The binding site on this MaoC-like domain-containing protein poses two chemical problems at once. Its helical part mixes small residues with larger hydrophobic ones, forming an uneven surface that a binder has to fit. Beside it runs a strand whose backbone needs hydrogen-bond partners and whose side chains include positively charged arginine and lysine.

Target sequence: MEKKITMEAIRLFAAASGDAAAFHTDPEAAKAAGFKGPVAHGMYIMGIAHSMYLSQHSEQWIKSSRMRFMKPAWADTVARFDYDCANHEIQVTVIGENGETLANGSFSVGGKVDDL

Starting design, a 94-residue minibinder: MTQEEKADLVVGLFERGRKVRKELLEEDGGLSEEEVQERVTKALLKHIDSISSLSDEDKEDIKKLLLEIRARGKVTVTIKKFKDGSEETTLEPN

The two are predicted to dock like this:
Amino acid sequence: MEKKITMEAIRLFAAASGDAAAFHTDPEAAKAAGFKGPVAHGMYIMGIAHSMYLSQHSEQWIKSSRMRFMKPAWADTVARFDYDCANHEIQVTVIGENGETLANGSFSVGGKVDDL
Amino acid sequence: MTQEEKADLVVGLFERGRKVRKELLEEDGGLSEEEVQERVTKALLKHIDSISSLSDEDKEDIKKLLLEIRARGKVTVTIKKFKDGSEETTLEPN
């Protein structure tokens, strides 16, 4: 499943979370910090991983989650979220536009699991 | 806004809730857990109203979703930073 990470979405997440560090929200500050551009918050990427999964599993909810962020998810790029579901444990890998693994993790769910 | 986008913002509100909880306990460490939860919830609802880029309809939908998720119980957010610059975020029930 794919998601475009937009500057507008990042700024809104910054407002909601209160994490408005300049390298998340300001292209010039991100470049000054040595980044290609603004970086999405790790928790925003985790939120997308949950919400895109739950869009296909509407009777489920997230019980616990763990995600490791190894590389930046850049503003105005598309990320691919690959899921591997086994029982109530879902593995997720986040892939950047160049095929790099940006993050990986797992989460557990409550409710009905469709493919047990 | 889609339901997915609203849910993504609620995850951001969890991080803000963590900060509000810390501030409340620093100010008055004698608060009961129930009182802390109530005050954090009220603070988050007020914070949603302050986000001027959201429509009134989206604000109401996000508030409803926040309350639904918090009714299921507390979730603890933990963030670890590693020497190689990577981070790990964990959401765990209490």

Every structure and outcome described here is computed, and none rests on a binding measurement. Each mutant carries one swap in the binder and is compared with the baseline, the best design up to that point.

## Mutant 1: H47M

Binder H47, in helix 2, rests against target A16 and hydrogen-bonds to the backbone of A15 and A16. Swapping it for methionine is predicted to destabilize the complex, so the starting design remains the baseline. M47 makes no lasting contact with the target. Binder R16 picks up hydrogen bonds to the same stretch of backbone, but these apparently do not replace the histidine's combination of packing and polar bonding.

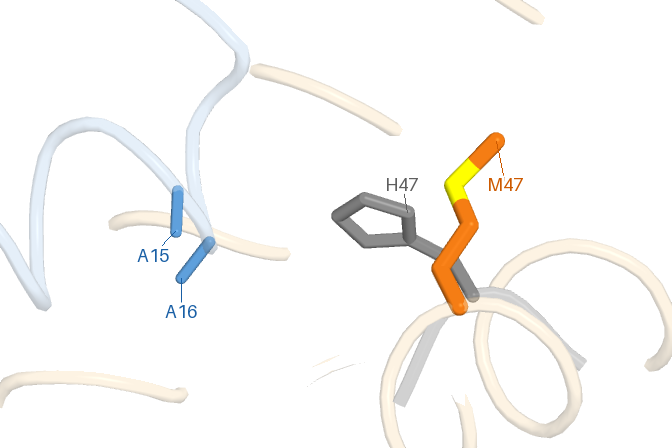
H47M beside target A15 and A16, with the old side chain in gray, the new one in orange and target residues in blue. Throughout, dashed lines are the polar contacts of just the one model drawn; the discussion ignores those that don't recur across predictions.

## Mutant 2: E5R

This swap reverses the charge of binder E5, a helix 1 residue with no persistent target contact. Computed binding stays about level, and the baseline stands. R5 only grazes target E8, A9 and L12, while binder M1 loses its packing on L12.

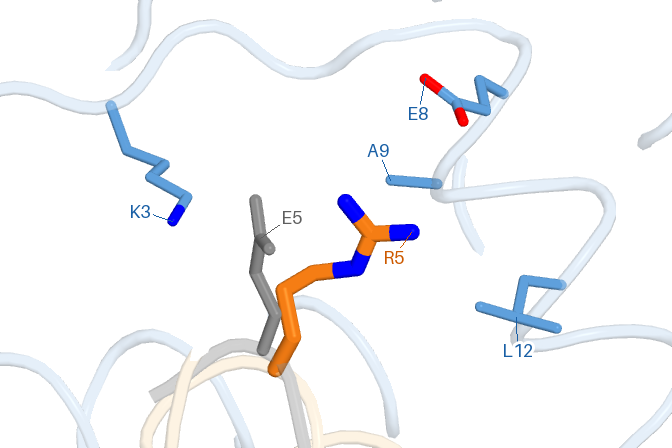
E5R with target K3, E8, A9 and L12.

## Mutant 3: S86T

In strand 2, binder S86 hydrogen-bonds to target R68 and lies against M70. The predicted effect of threonine here is neutral, and serine stays. T86 makes the same contacts, probably because it retains the hydroxyl group.

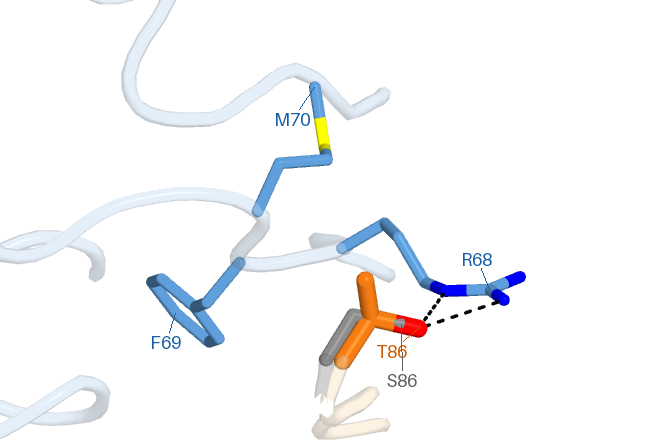
S86T with target R68, F69 and M70.

## Mutant 4: L13P

Proline replaces binder L13, which contacts target A16 from helix 1. Computed binding goes down sharply, and the swap is discarded. P13 still touches A16, but contacts shift along the helix. Binder E4 loses its packing on target S51 and S55, and binder D8 leaves target Y44 and forms a salt bridge with target K3. Binder L9 and V11 now meet target F13. Proline lacks the backbone NH that a helix uses for hydrogen bonding, so the likely cause is a distorted helix that sits differently on the target.

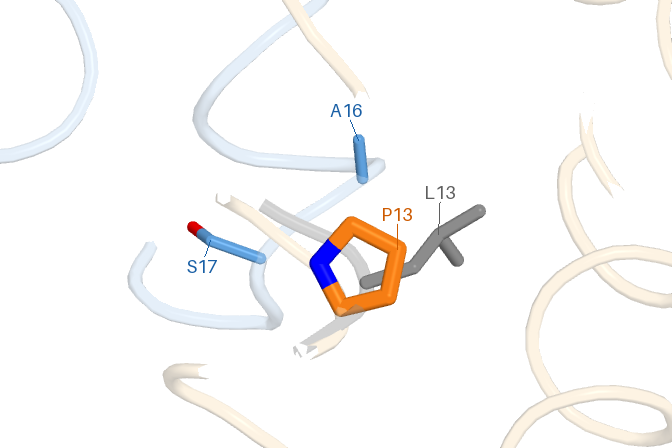
L13P with target A16 and S17.

## Mutant 5: F82Y

Binder F82, in strand 1, lies against target R68, and the swap adds a hydroxyl to its ring. The mutant is roughly equal to the baseline by the score and is not kept. Y82 meets R68 as before, suggesting that the ring supplies this contact and the hydroxyl adds little.

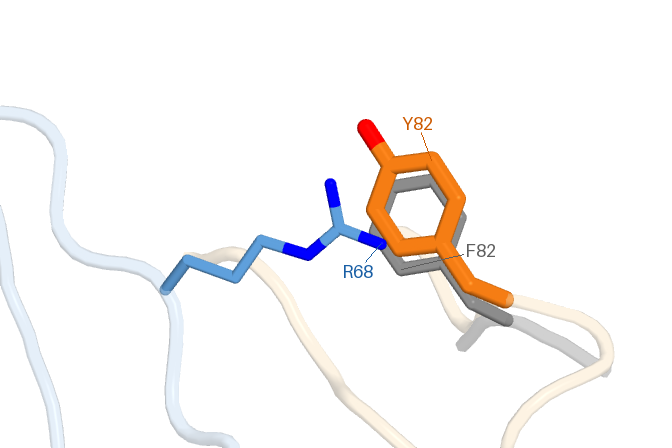
F82Y with target R68.

## Mutant 6: E88Q

Binder E88, in strand 2, packs against target R66 and forms a salt bridge with it. Removing its charge leaves computed binding essentially unchanged, so glutamate remains. Q88 keeps the packing without the salt bridge. The ion pair seems to contribute little, as is common when water competes for both charges.

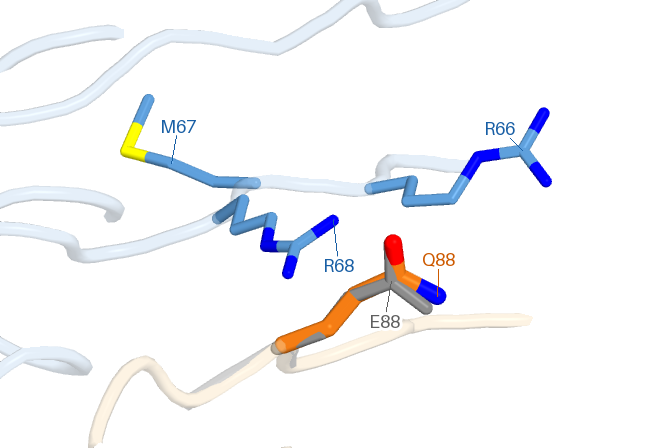
E88Q with target R66, M67 and R68.

## Mutant 7: S53V

Valine replaces S53, a binder loop residue that only brushes target L12. The swap is predicted neither to stabilize nor to destabilize the complex appreciably, and it is set aside. V53 has the same marginal contact, so its added hydrophobic surface probably goes unused.

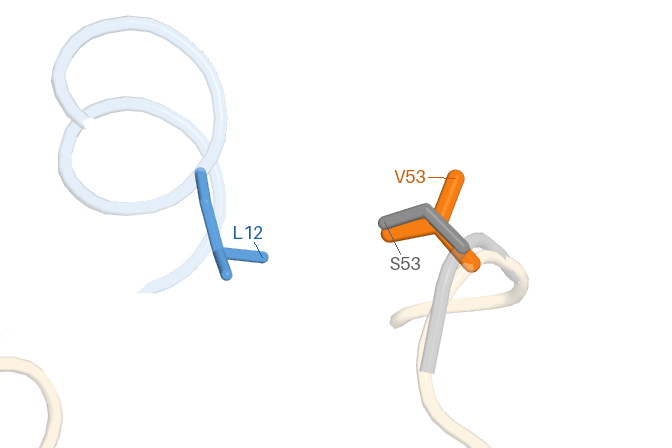
S53V with target L12.

## Mutant 8: A7Y

Binder A7, in helix 1, scarcely reaches target S51. A tyrosine here is predicted to stabilize the complex, and this mutant becomes the baseline. Y7 lies across target G47, H50, S51 and L54 and hydrogen-bonds to H50. Elsewhere, binder D8 gains a hydrogen bond to the backbone of target I48, while binder M1 loosens from target L12. The gain plausibly comes from a ring that covers helical surface beyond the reach of alanine, together with the new polar contacts.

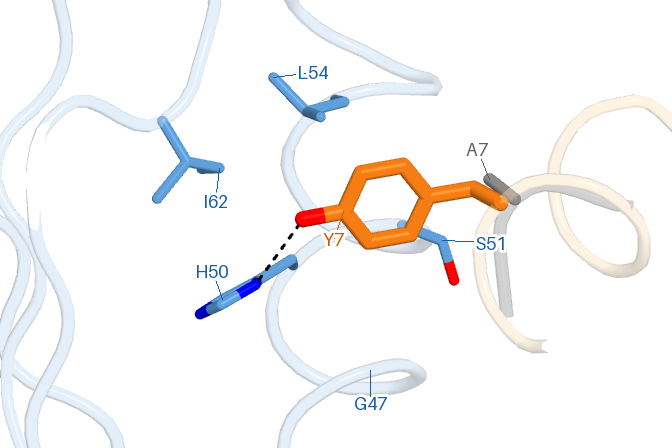
A7Y with target G47, H50, S51, L54 and I62.

## Mutant 9: E92D

This swap shortens binder E92, a strand 2 residue in glancing contact with target K63 and S64. Its predicted effect is negligible, and the baseline still carries A7Y alone. D92 keeps the negative charge and touches the same residues just as lightly.

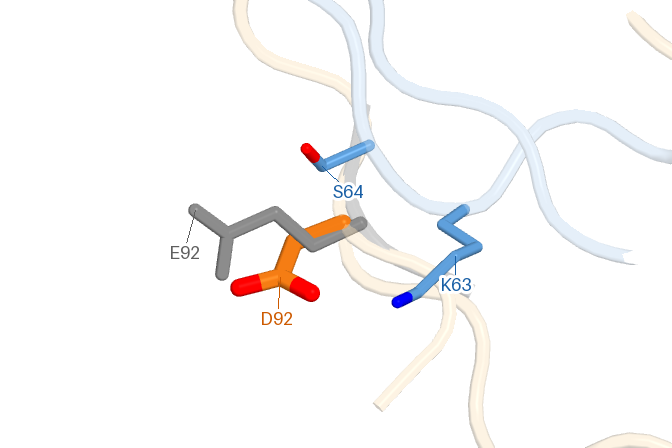
E92D with target K63 and S64.

## Mutant 10: E4N

Near the start of helix 1, binder E4 contacts target S51 and S55 and hydrogen-bonds to S55. With asparagine in its place, computed binding hardly moves, and the baseline is retained. The shorter N4 packs only against S51, which suggests that the link to S55 is dispensable.

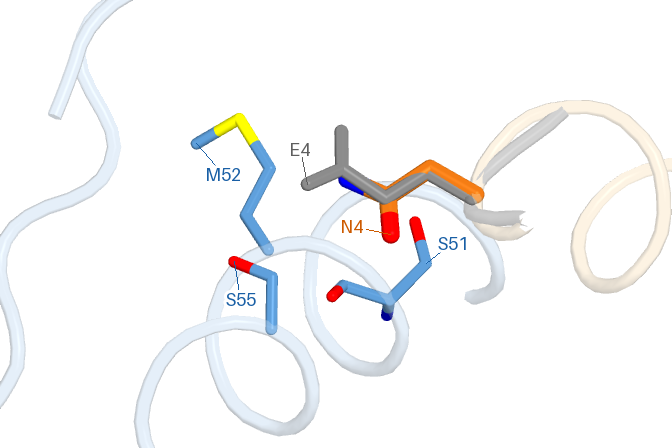
E4N with target S51, M52 and S55.

## Mutant 11: Q37D

Aspartate replaces binder Q37, a helix 2 residue that makes no sustained contact with the target. The mutant is about level by the score and is not carried forward. D37 also stays off the interface. Binder L91 gains packing on target S65 and binder P93 loses it on target K63, with no evident net consequence.

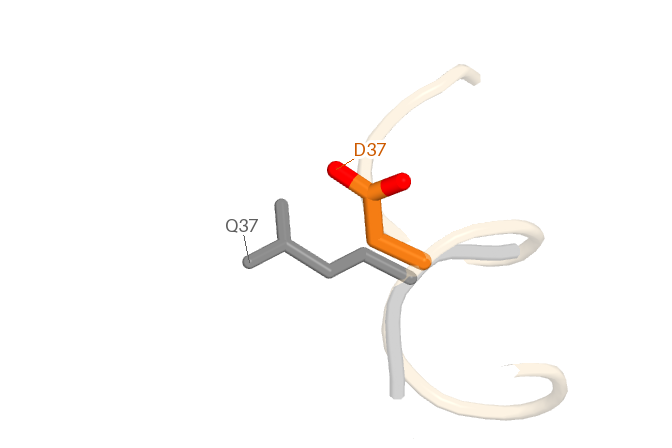
Q37D, with no target residue near enough to be drawn.

## Mutant 12: E15G

Binder E15, in helix 1, rests on target S17 and M43, with its carboxylate near that of target D19. When glycine replaces it, computed binding goes up, and E15G joins A7Y in the baseline. G15 makes only faint contact with S17 and M43. Relief of the repulsion from D19 is the likely explanation, apparently outweighing both the lost packing and the usual cost of glycine in a helix. No other replacement is tested here, so glycine itself may not be required.

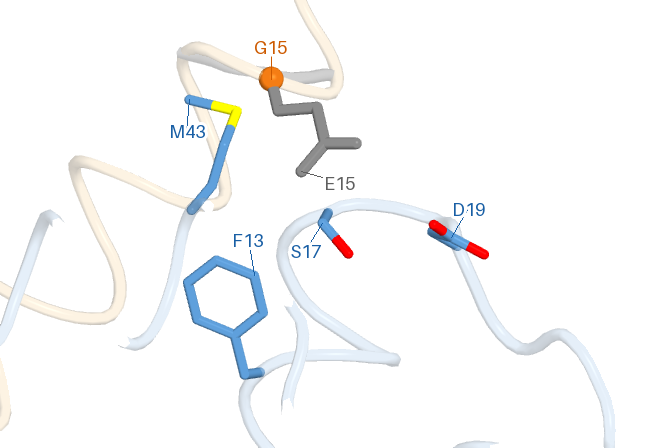
E15G with target F13, S17, D19 and M43.

## Mutant 13: E4S

Serine replaces binder E4, which still packs against target S51 and S55 and hydrogen-bonds to the latter. The predicted effect is neutral, and glutamate stays. S4 merely skims both target serines. Together with E4N, this suggests that the position tolerates shorter polar side chains even as its contacts fade.

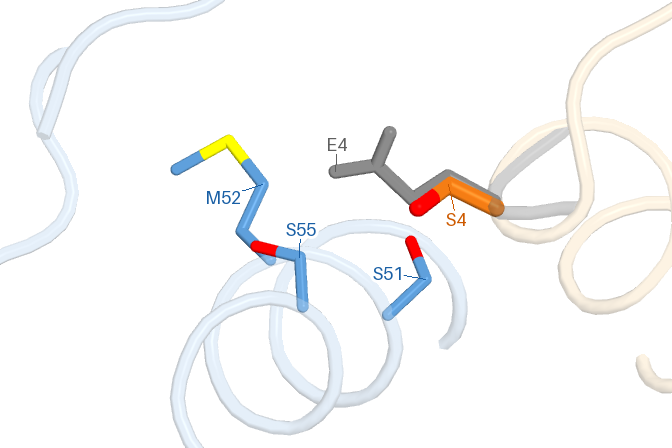
E4S with target S51, M52 and S55.

## Mutant 14: E87H

Binder E87, in strand 2, pairs with target F69 through a backbone hydrogen bond. A histidine here leaves computed binding about where it was and is not adopted. H87 preserves the bond, which needs no particular side chain, and adds packing against F69 that brings no clear benefit.

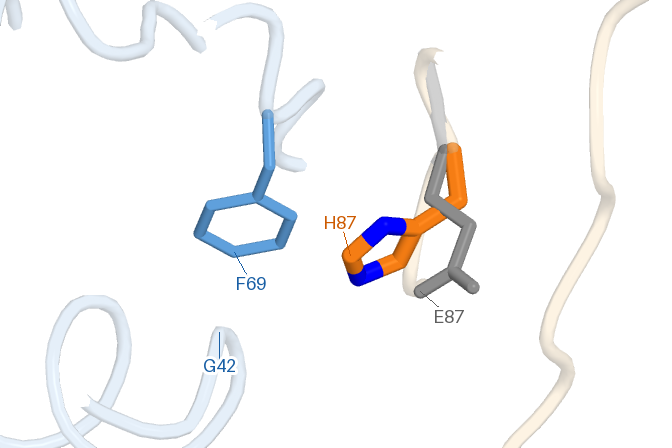
E87H with target G42 and F69.

## Mutant 15: M1W

The binder's first residue, M1, only lightly touches target L12 in the current baseline. The tryptophan mutant is inferior by the score and is dropped. W1 packs against target E8 and L12, binder E5 gains a salt bridge with target K3, and binder D8 gains contact with target G47. Binder R72 also comes close to the like charge of target K112. That repulsion may contribute, but the contacts do not clearly explain the result.

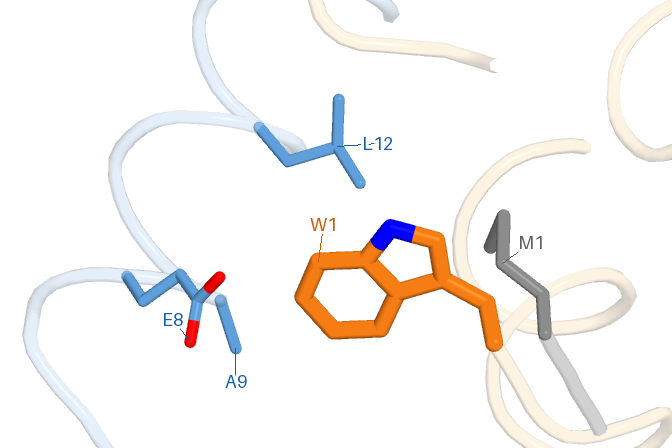
M1W with target E8, A9 and L12.

## Mutant 16: D8A

Binder D8, in helix 1, sits against target Y44 and I48 and hydrogen-bonds to S51 and the backbone of I48. The predicted effect of alanine is negative, so aspartate is retained. A8 fits against target Y44, G47 and I48 but has no polar side chain to bond with. Binder Y7 also loses its hydrogen bond to target H50, and binder E4 disengages from target S55. New contacts from binder E5, L9 and R72 to target K3, F13 and K112, respectively, do not compensate. D8 probably serves as a polar anchor that also holds its neighbors in position.

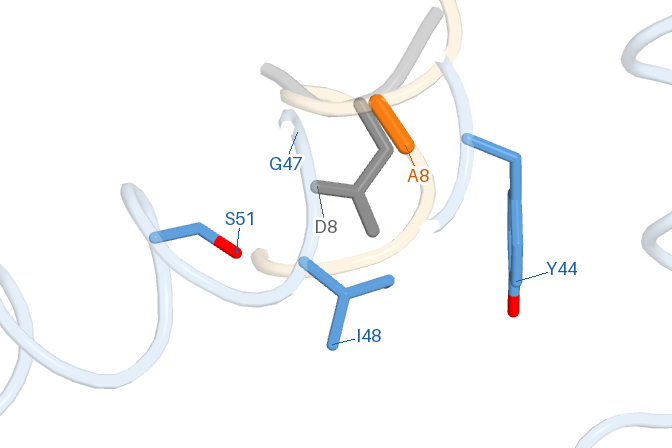
D8A with target Y44, G47, I48 and S51.

## Mutant 17: P93I

At the end of strand 2, binder P93 lies against target K63 and S64. The swap to isoleucine is predicted to stabilize the complex and enters the baseline alongside A7Y/E15G. I93 packs against target W61 and forms a backbone hydrogen bond with K63. Binder T90 gains contact with target R66, while binder L91 loses contact with target M46. Unlike proline, isoleucine has a backbone NH and favors strand geometry, so it likely extends the pairing between the strands while adding hydrophobic contact.

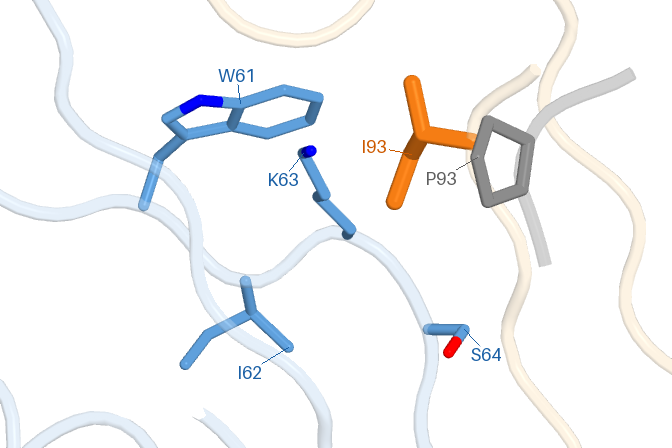
P93I with target W61, I62, K63 and S64.

## Mutant 18: E88D

This swap shortens binder E88, the salt-bridge partner of target R66, while keeping its charge. Computed binding is little changed, and the baseline stands. D88 moves its packing and salt bridge to target R68, and binder S86 loses contact with target M70. As with E88Q, the specific ion pair with R66 appears unnecessary.

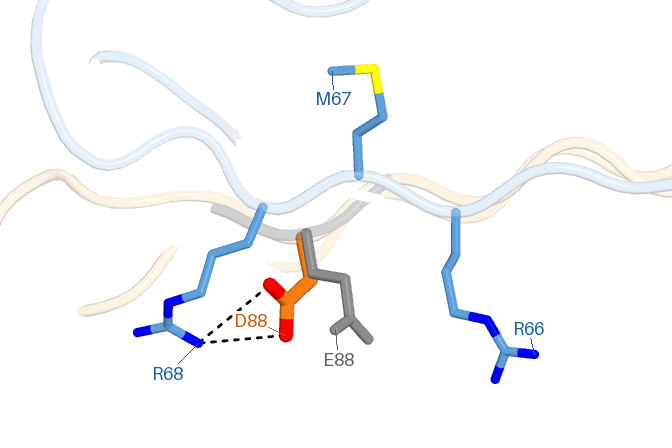
E88D with target R66, M67 and R68.

## The final design and what the target favors

The best design is A7Y/E15G/P93I. It is far superior to the starting design by the score, and its interface is predicted with confidence.

Final sequence: MTQEEKYDLVVGLFGRGRKVRKELLEEDGGLSEEEVQERVTKALLKHIDSISSLSDEDKEDIKKLLLEIRARGKVTVTIKKFKDGSEETTLEIN

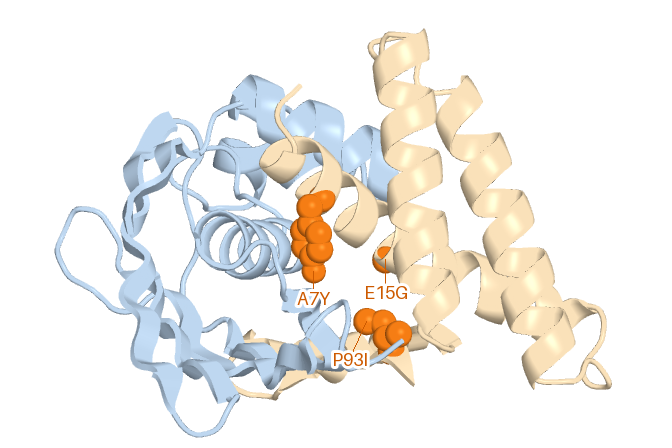
The whole final complex, with the target in pale blue, the binder in pale orange and the side chains changed by A7Y/E15G/P93I as orange spheres.

On the target's helical surface, the predictions favor close packing combined with hydrogen bonds. Binder position 7 suits a large aromatic side chain such as tyrosine, which covers target G47, S51 and L54 and bonds to H50. Position 8 suits aspartate, bonded to target S51 and the I48 backbone, and position 47 suits histidine, bonded to the backbone of target A15 and A16. Position 15 does better with glycine than with an acid near target D19. Binder L9, V11, L13, I51, L54 and V77 supply the surrounding hydrophobic contacts in the model, though only L13 is varied.

Along the target's strand, the predictions favor backbone pairing from binder positions 87, 89, 91 and 93 to target F69, M67, S65 and K63, ending in a hydrophobic, strand-forming residue such as isoleucine against target W61. Binder positions 82, 86, 87, 88 and 92 tolerate the swaps tested, as do 4, 5, 37 and 53 elsewhere.

The predictions argue against proline at binder positions 13 and 93, nonpolar replacements for D8 and H47, a negative charge at position 15, and a bulky tryptophan at position 1.